The target, a bacterial toxin 35 domain-containing protein from Bacillota: MPSSKVHDAIGKLNSNQIKHIINGSKKSNHQWEKLVPDKNWGKIKEIIIDVMHNGADIPYKSVSSRVKMVNGQLVQVTYKKLPDGTIRISDAWVK

The starting design, a 65-residue minibinder: MTEDEANRLLRHIMRGSARQRAMMLEAIDKGEMTLGNFSAAITKVYADSGQTPEEALAEIEAEEQ

The site centres on the target's strand residues K68, M69, V70 and L74 and the N71–G72 turn. It extends to a loop running from N54 to P59, to K34 in a helix, and to the C-terminal K95. The binder meets it with three helices and the loop between the second and third. All structures and binding outcomes here are computed, not measured. Edits are always to the binder, and each variant is built on and compared with the current lead, initially the starting design.

## Variant 1: R11D + I28H

In helix 1, R11 hydrogen-bonds to the target's N54 backbone and rests on G55 and A56. In helix 2, I28 lies against target L74 and K95, with a backbone hydrogen bond to K95. R11D + I28H is predicted to make a much looser binder. D11 only grazes the target, H28 trades L74 for I58, and binder E32 loses its salt bridge to target K34. Burying a polar ring in place of isoleucine may be costly, but the edits cannot be separated.

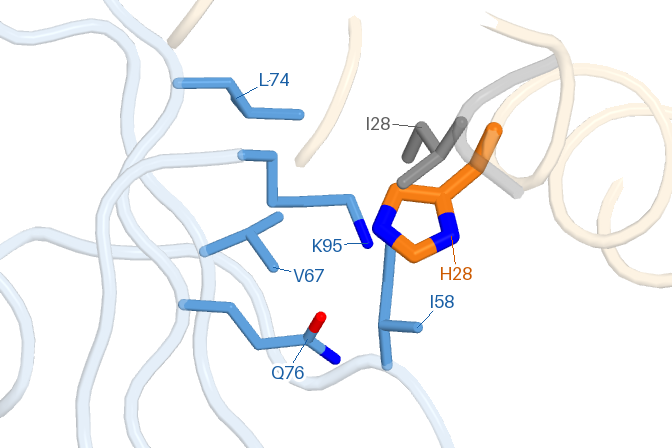
I28H near target I58, L74 and K95, with the old side chain gray, the new one orange and target residues blue. In every panel, a dashed line is a polar contact in that particular model; the text goes by what most predictions agree on, which may be fewer bonds.

## Variant 2: N7A + R11N

N7, in helix 1, touches target K68 and M69 and hydrogen-bonds to the M69 backbone, while R11 reaches the N54–A56 loop. With N7A + R11N, predicted binding worsens sharply. No reliable pose emerges, so there are no new contacts to read. Alanine cannot make the side-chain hydrogen bonds of asparagine, which may contribute.

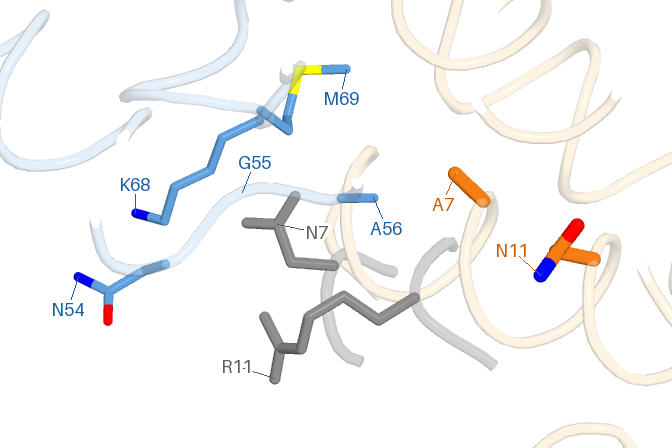
N7A + R11N laid onto the earlier pose, near target N54–A56, K68 and M69.

## Variant 3: M33F

Loop residue M33 lies against target L74, and their backbones share a hydrogen bond. In the M33F variant, modelled binding is stronger, and it becomes the current lead. F33 keeps the L74 contact and binder M14 gains target A56, although the backbone hydrogen bonds from binder positions 28, 33 and 35 disappear. A stiffer hydrophobic side chain may settle better against the leucine.

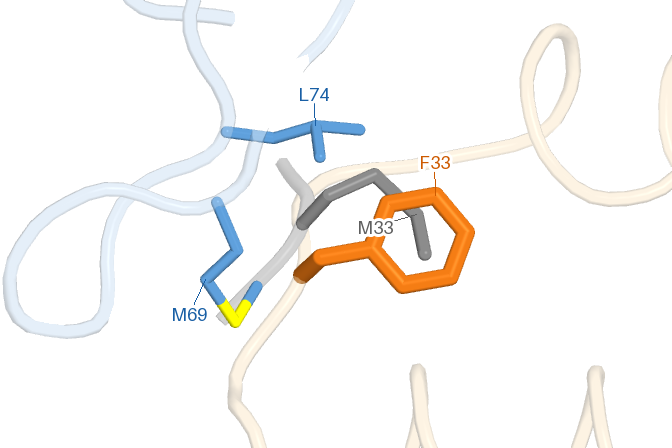
M33F beside target M69 and L74.

## Variant 4: T34L

The binder's T34, just before helix 3, only brushes target M69 and G72. Following T34L, the complex is predicted to be less stable. Leucine makes the same faint contacts, so the interface does not explain the loss. Threonine often caps the start of a helix, and leucine could not do that job.

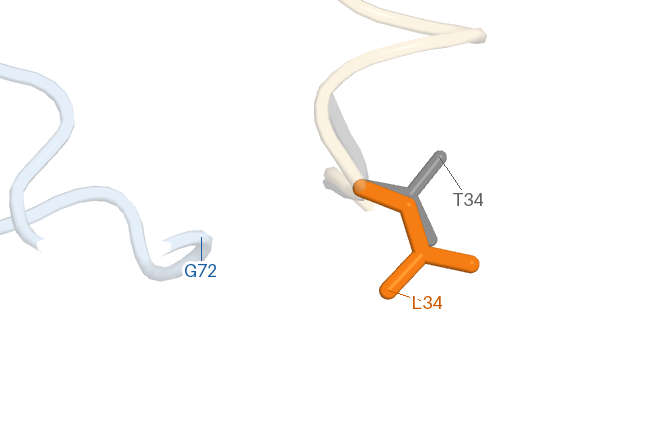
T34L near target G72.

## Variant 5: M14Y + F38L

M14, in helix 1, touches target A56 and I58, while F38, in helix 3, covers target M69 and L74. With M14Y + F38L, the binder is expected to fall far behind the current lead. Y14 keeps only I58, L38 keeps only M69, and binder N7 loses target K68. Thinner packing in several places may add up.

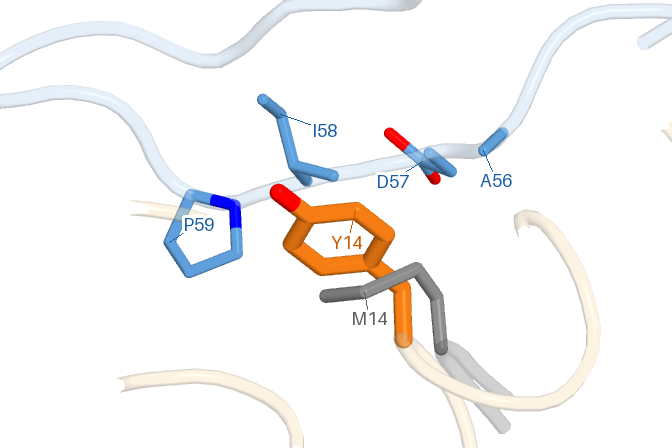
M14Y beside target A56, D57, I58 and P59.

## Variant 6: L25Q + F33R

L25, in helix 2, rests on target I58 and P59, and F33 on target L74. For L25Q + F33R, the computed verdict is neutral, and the current lead stays. Q25 hardly reaches its partners, while R33 leaves L74 to lie along K95 and hydrogen-bond to its backbone. That new bond may offset the lost hydrophobic contact.

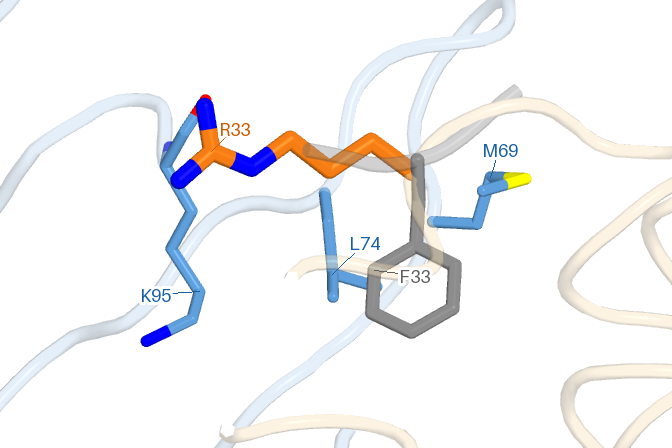
F33R near target M69, L74 and K95.

## Variant 7: R11S + F38V

R11 contacts the target's N54–A56 loop, and F38 spans target M69 and L74. R11S + F38V likely makes a far looser binder, by the prediction. S11 skims the loop and V38 reaches only M69. Binder F33 gains target K95, but binder L35 loses M69. Valine may be too small for this spot, though both side chains shrink together.

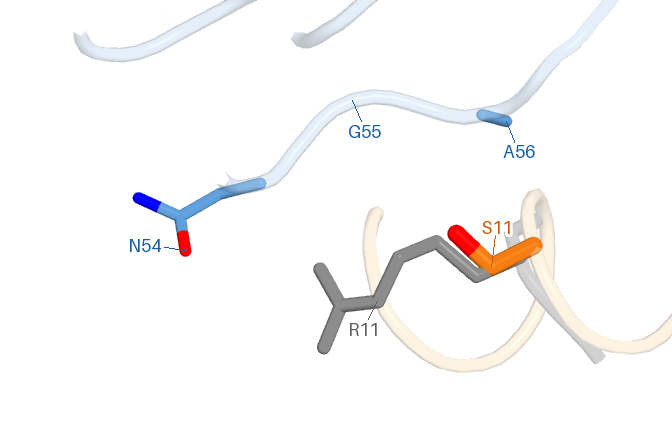
R11S near target N54, G55 and A56.

## Variant 8: R11D + G16S + F38L

Loop residue G16 has no lasting target contact, whereas R11 meets target N54–A56 and F38 meets M69 and L74. With R11D + G16S + F38L, predicted binding worsens. D11 touches only A56, L38 only M69, and binder M14 loses A56. S16 stays clear of the target, so any effect it has is probably on the binder's own loop.

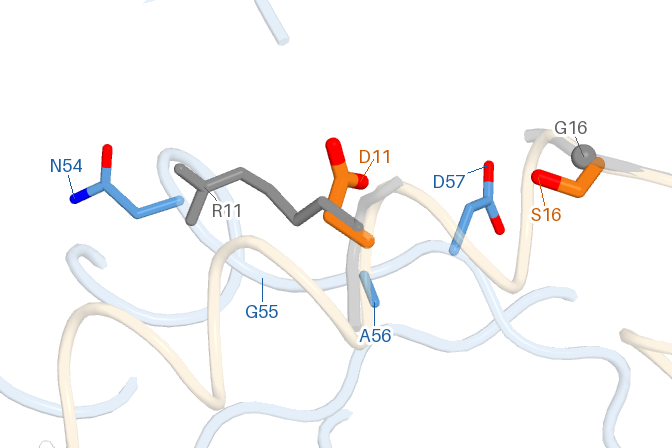
R11D + G16S, shown with target N54, G55, A56 and D57.

## Variant 9: E3T

E3, early in helix 1, lies along target M69 and V70 and hydrogen-bonds to the backbone of N71 and G72. In the E3T variant, modelled binding is much weaker. T3 retains only M69, which binder L35 no longer touches. A carboxylate suits the backbone NH groups of a turn, and threonine is probably too short to reach them.

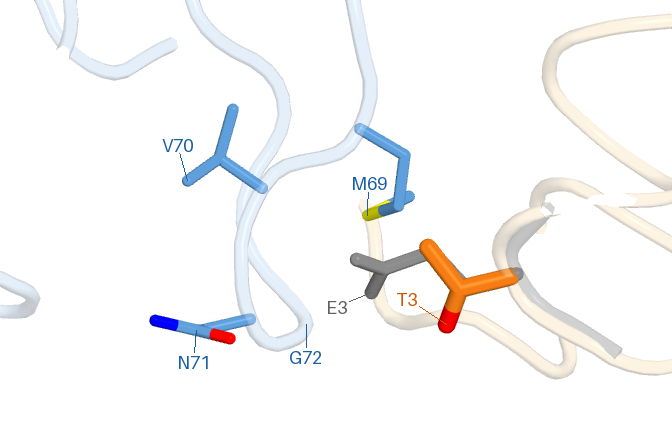
E3T beside target M69, V70, N71 and G72.

## Variant 10: M14Y + L25Q + F38L

M14 touches target A56 and I58, L25 touches I58 and P59, and F38 touches M69 and L74. Following M14Y + L25Q + F38L, the complex is predicted to be about as stable as before, leaving the current lead in place. Y14 now stretches along target D57, I58 and P59, Q25 keeps P59, and L38 keeps M69. Only L25Q separates this from variant 5, so glutamine appears to compensate, perhaps by making room for the tyrosine.

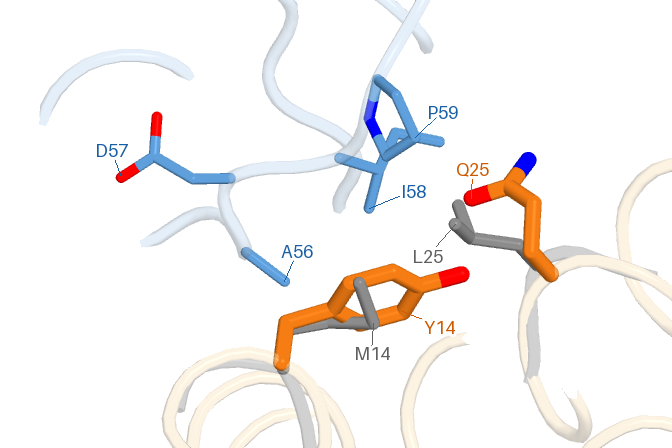
M14Y + L25Q beside target A56, D57, I58 and P59.

## Variant 11: L10K + L25M + F38L

L10, in helix 1, sits against target A56, with L25 on I58 and P59 and F38 on M69 and L74. Carrying L10K + L25M + F38L, the binder is expected to trail the current lead by a wide margin. The model cannot place it with confidence. A charge at the hydrophobic position 10 is a plausible cause, though not an isolated one.

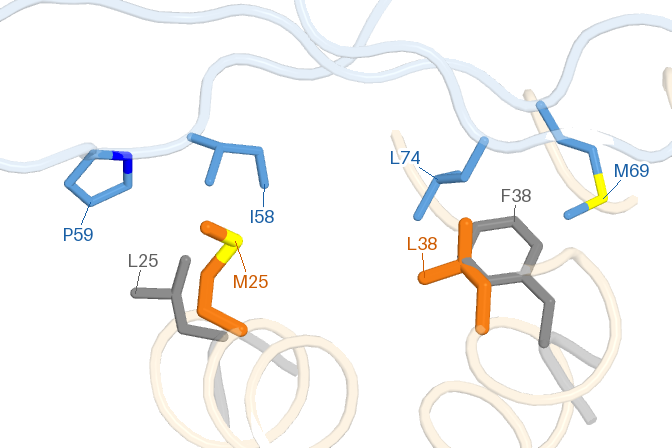
L25M + F38L laid onto the earlier pose, near target I58, P59, M69 and L74.

## Variant 12: E3R + L10H + F38V

E3 holds the target's N71–G72 turn, L10 meets A56, and F38 covers M69 and L74. For E3R + L10H + F38V, the computed verdict is strongly unfavorable. The binding pose is uncertain. Arginine cannot accept hydrogen bonds as glutamate does, and the other edits probably weaken hydrophobic packing.

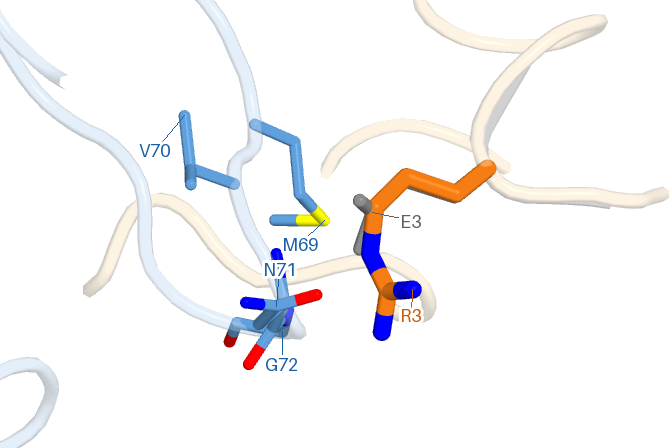
E3R laid onto the earlier pose, near target M69, V70, N71 and G72.

## Variant 13: F33I + F38L

Both phenylalanines touch target L74, and F38 also touches M69. F33I + F38L is predicted to make a tighter binder, which becomes the current lead. I33 stays on L74, while L38 contacts only M69. No contact is gained, so the list of partners does not explain the result. Two smaller side chains may simply fit together more comfortably.

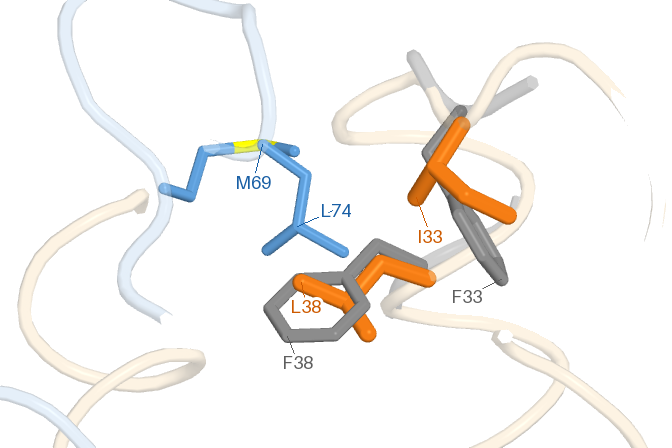
F33I + F38L beside target M69 and L74.

## Variant 14: N7G

N7 lies against target K68 and M69 and hydrogen-bonds to the M69 backbone. With N7G, predicted binding drops steeply. G7 makes no consistent contact, and binder E3, M14 and L35 lose target V70, A56 and M69 respectively. A new backbone hydrogen bond from I33 to target L74 does not compensate. N7 seems to hold helix 1 against the strand, and glycine may also loosen the helix.

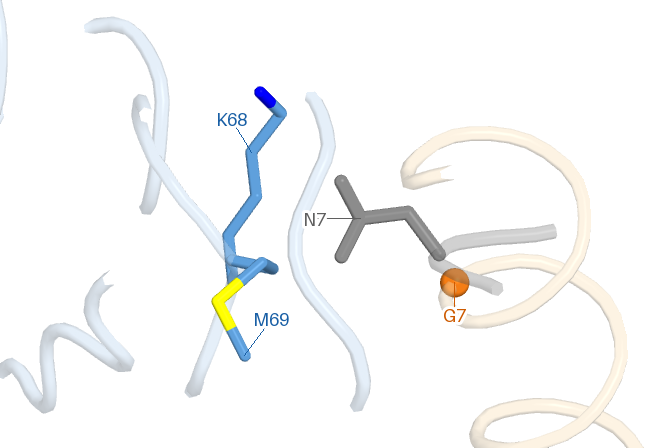
N7G beside target K68 and M69.

## Variant 15: N7I + D29Y

N7 bonds to the target's M69 backbone, while D29, in helix 2, just grazes target K95. In the N7I + D29Y variant, modelled binding is far weaker. No dependable pose is found. Isoleucine offers bulk but no side-chain hydrogen bond, which fits a need for polar chemistry here, although Y29 may share the blame.

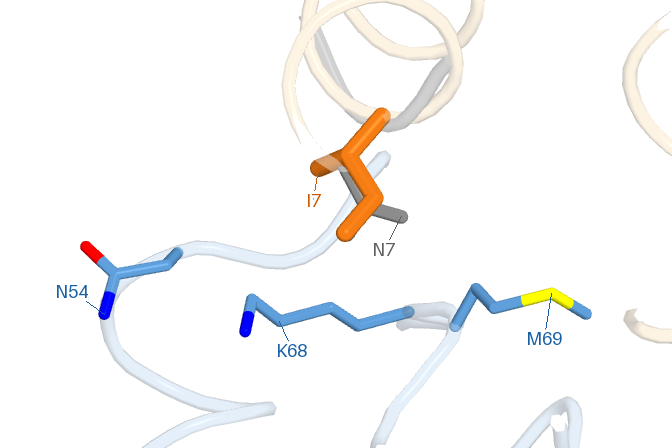
N7I laid onto the earlier pose, near target N54, K68 and M69.

## Variant 16: R11D + E32D + L38I

R11 contacts target N54–A56, loop residue E32 now has no stable partner, and L38 touches target M69. Following R11D + E32D + L38I, the complex is predicted to be more stable, and this becomes the current lead. D32 forms a salt bridge with target K34, and the backbones of D32 and I33 both hydrogen-bond to target K95, which I33 also lies against. I38 keeps M69, D11 scarcely meets the target, and binder M14 and L35 lose A56 and M69 respectively. The better-anchored loop probably outweighs those losses, but no single edit can be credited.

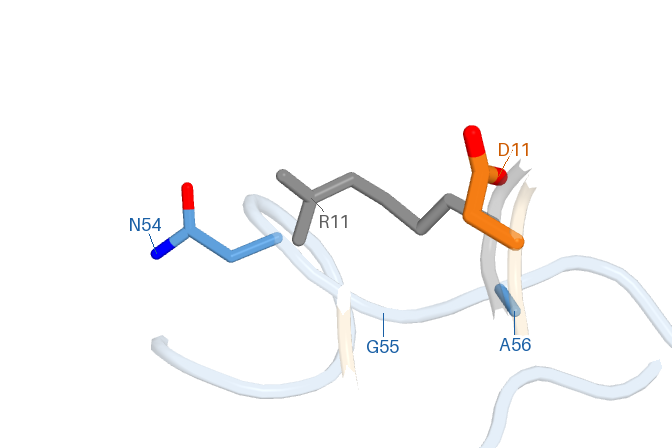
R11D near target N54, G55 and A56.

## Variant 17: L10A + I33H + I38F

L10 now rests on target V67, I33 on L74 and K95, and I38 on M69. With L10A + I33H + I38F, the binder is expected to underperform the current lead. A10 only skims target A56, and although H33 keeps both neighbours, the backbone hydrogen bonds from positions 32 and 33 to K95 vanish. F38 adds target L74, binder D11 gains A56 and I28 gains I58. The lost hydrogen bonds and V67 contact may count for more.

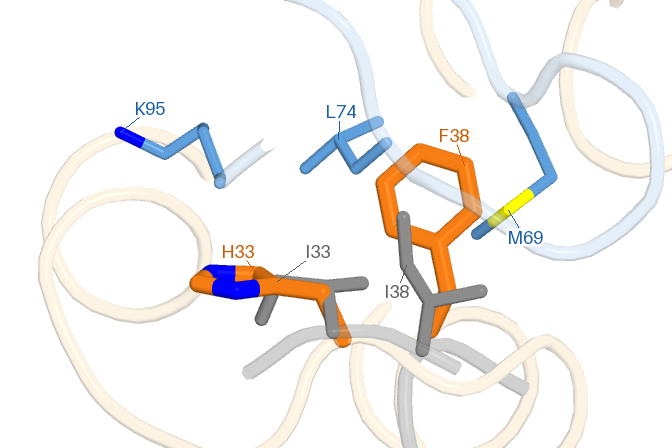
I33H + I38F beside target M69, L74 and K95.

## Variant 18: E3L + D29E + I38F

E3 bonds to the target's N71–G72 turn, D29 brushes K95, and I38 touches M69. For E3L + D29E + I38F, the computed verdict is heavily unfavorable. E29 gains a salt bridge with target K95 and F38 reaches L74, but L3 keeps only M69. As in variant 9, losing the hydrogen bonds to the turn is the likely cost.

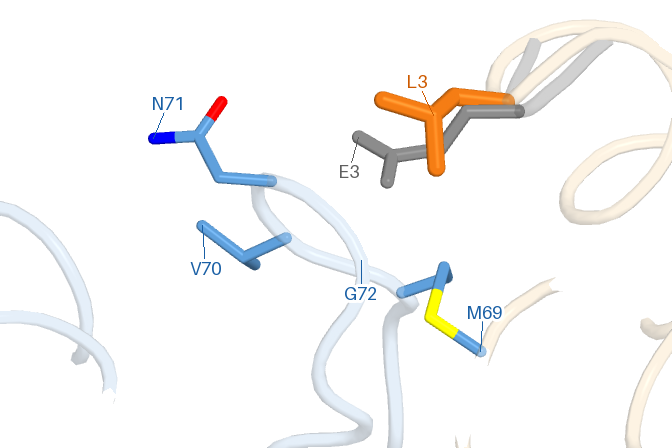
E3L beside target M69, V70, N71 and G72.

## Variant 19: N7Q + L10I + I28A

N7 hydrogen-bonds to the target's M69 backbone, L10 touches V67, and I28 lies against L74 and K95. N7Q + L10I + I28A is predicted to loosen binding greatly. The model settles on no trustworthy pose. Glutamine may be too long to reproduce the asparagine's bond, and alanine removes hydrophobic bulk, but the causes remain entangled.

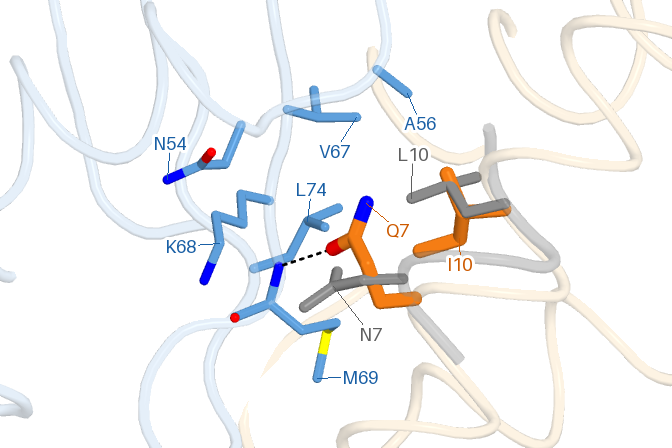
N7Q + L10I laid onto the earlier pose, near target N54, A56, V67–M69 and L74.

## The design and its target

The best design overall is variant 16, which carries R11D + E32D + M33I + F38I relative to the start. It is predicted to bind far better than the starting design, with a confidently modelled interface.

Its sequence: MTEDEANRLLDHIMRGSARQRAMMLEAIDKGDITLGNISAAITKVYADSGQTPEEALAEIEAEEQ

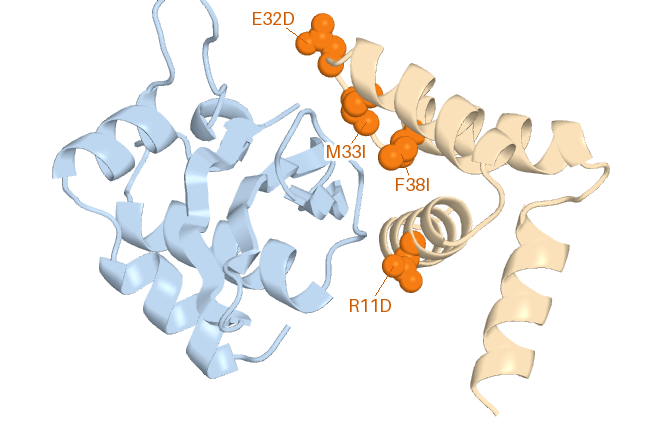
The whole final complex, with the target pale blue, the binder pale orange and the side chains that differ from the start as orange spheres.

The predictions favor two polar anchors on binder helix 1: glutamate at position 3 for the target's N71–G72 turn, and asparagine at 7 for its M69 backbone. Every variant altering either fares far worse, including the single edits E3T and N7G.

They also favor a hydrophobic face, with binder L10 on target V67, M14 and L25 around I58, I28 on L74 and K95, and a medium-sized aliphatic side chain at 38 on M69. In the binder's loop, the best combination is aspartate at 32, pairing with target K34, and isoleucine at 33, with both backbones bonded to target K95. There is some latitude: arginine at 11 is dispensable in the final combination, and glutamine at 25 is tolerated alongside certain other edits.

The changes to avoid are replacing either anchor and putting leucine in place of binder T34. On weaker evidence from combined edits, the predictions also argue against polar or small residues at 10 and 28, and against valine at 38.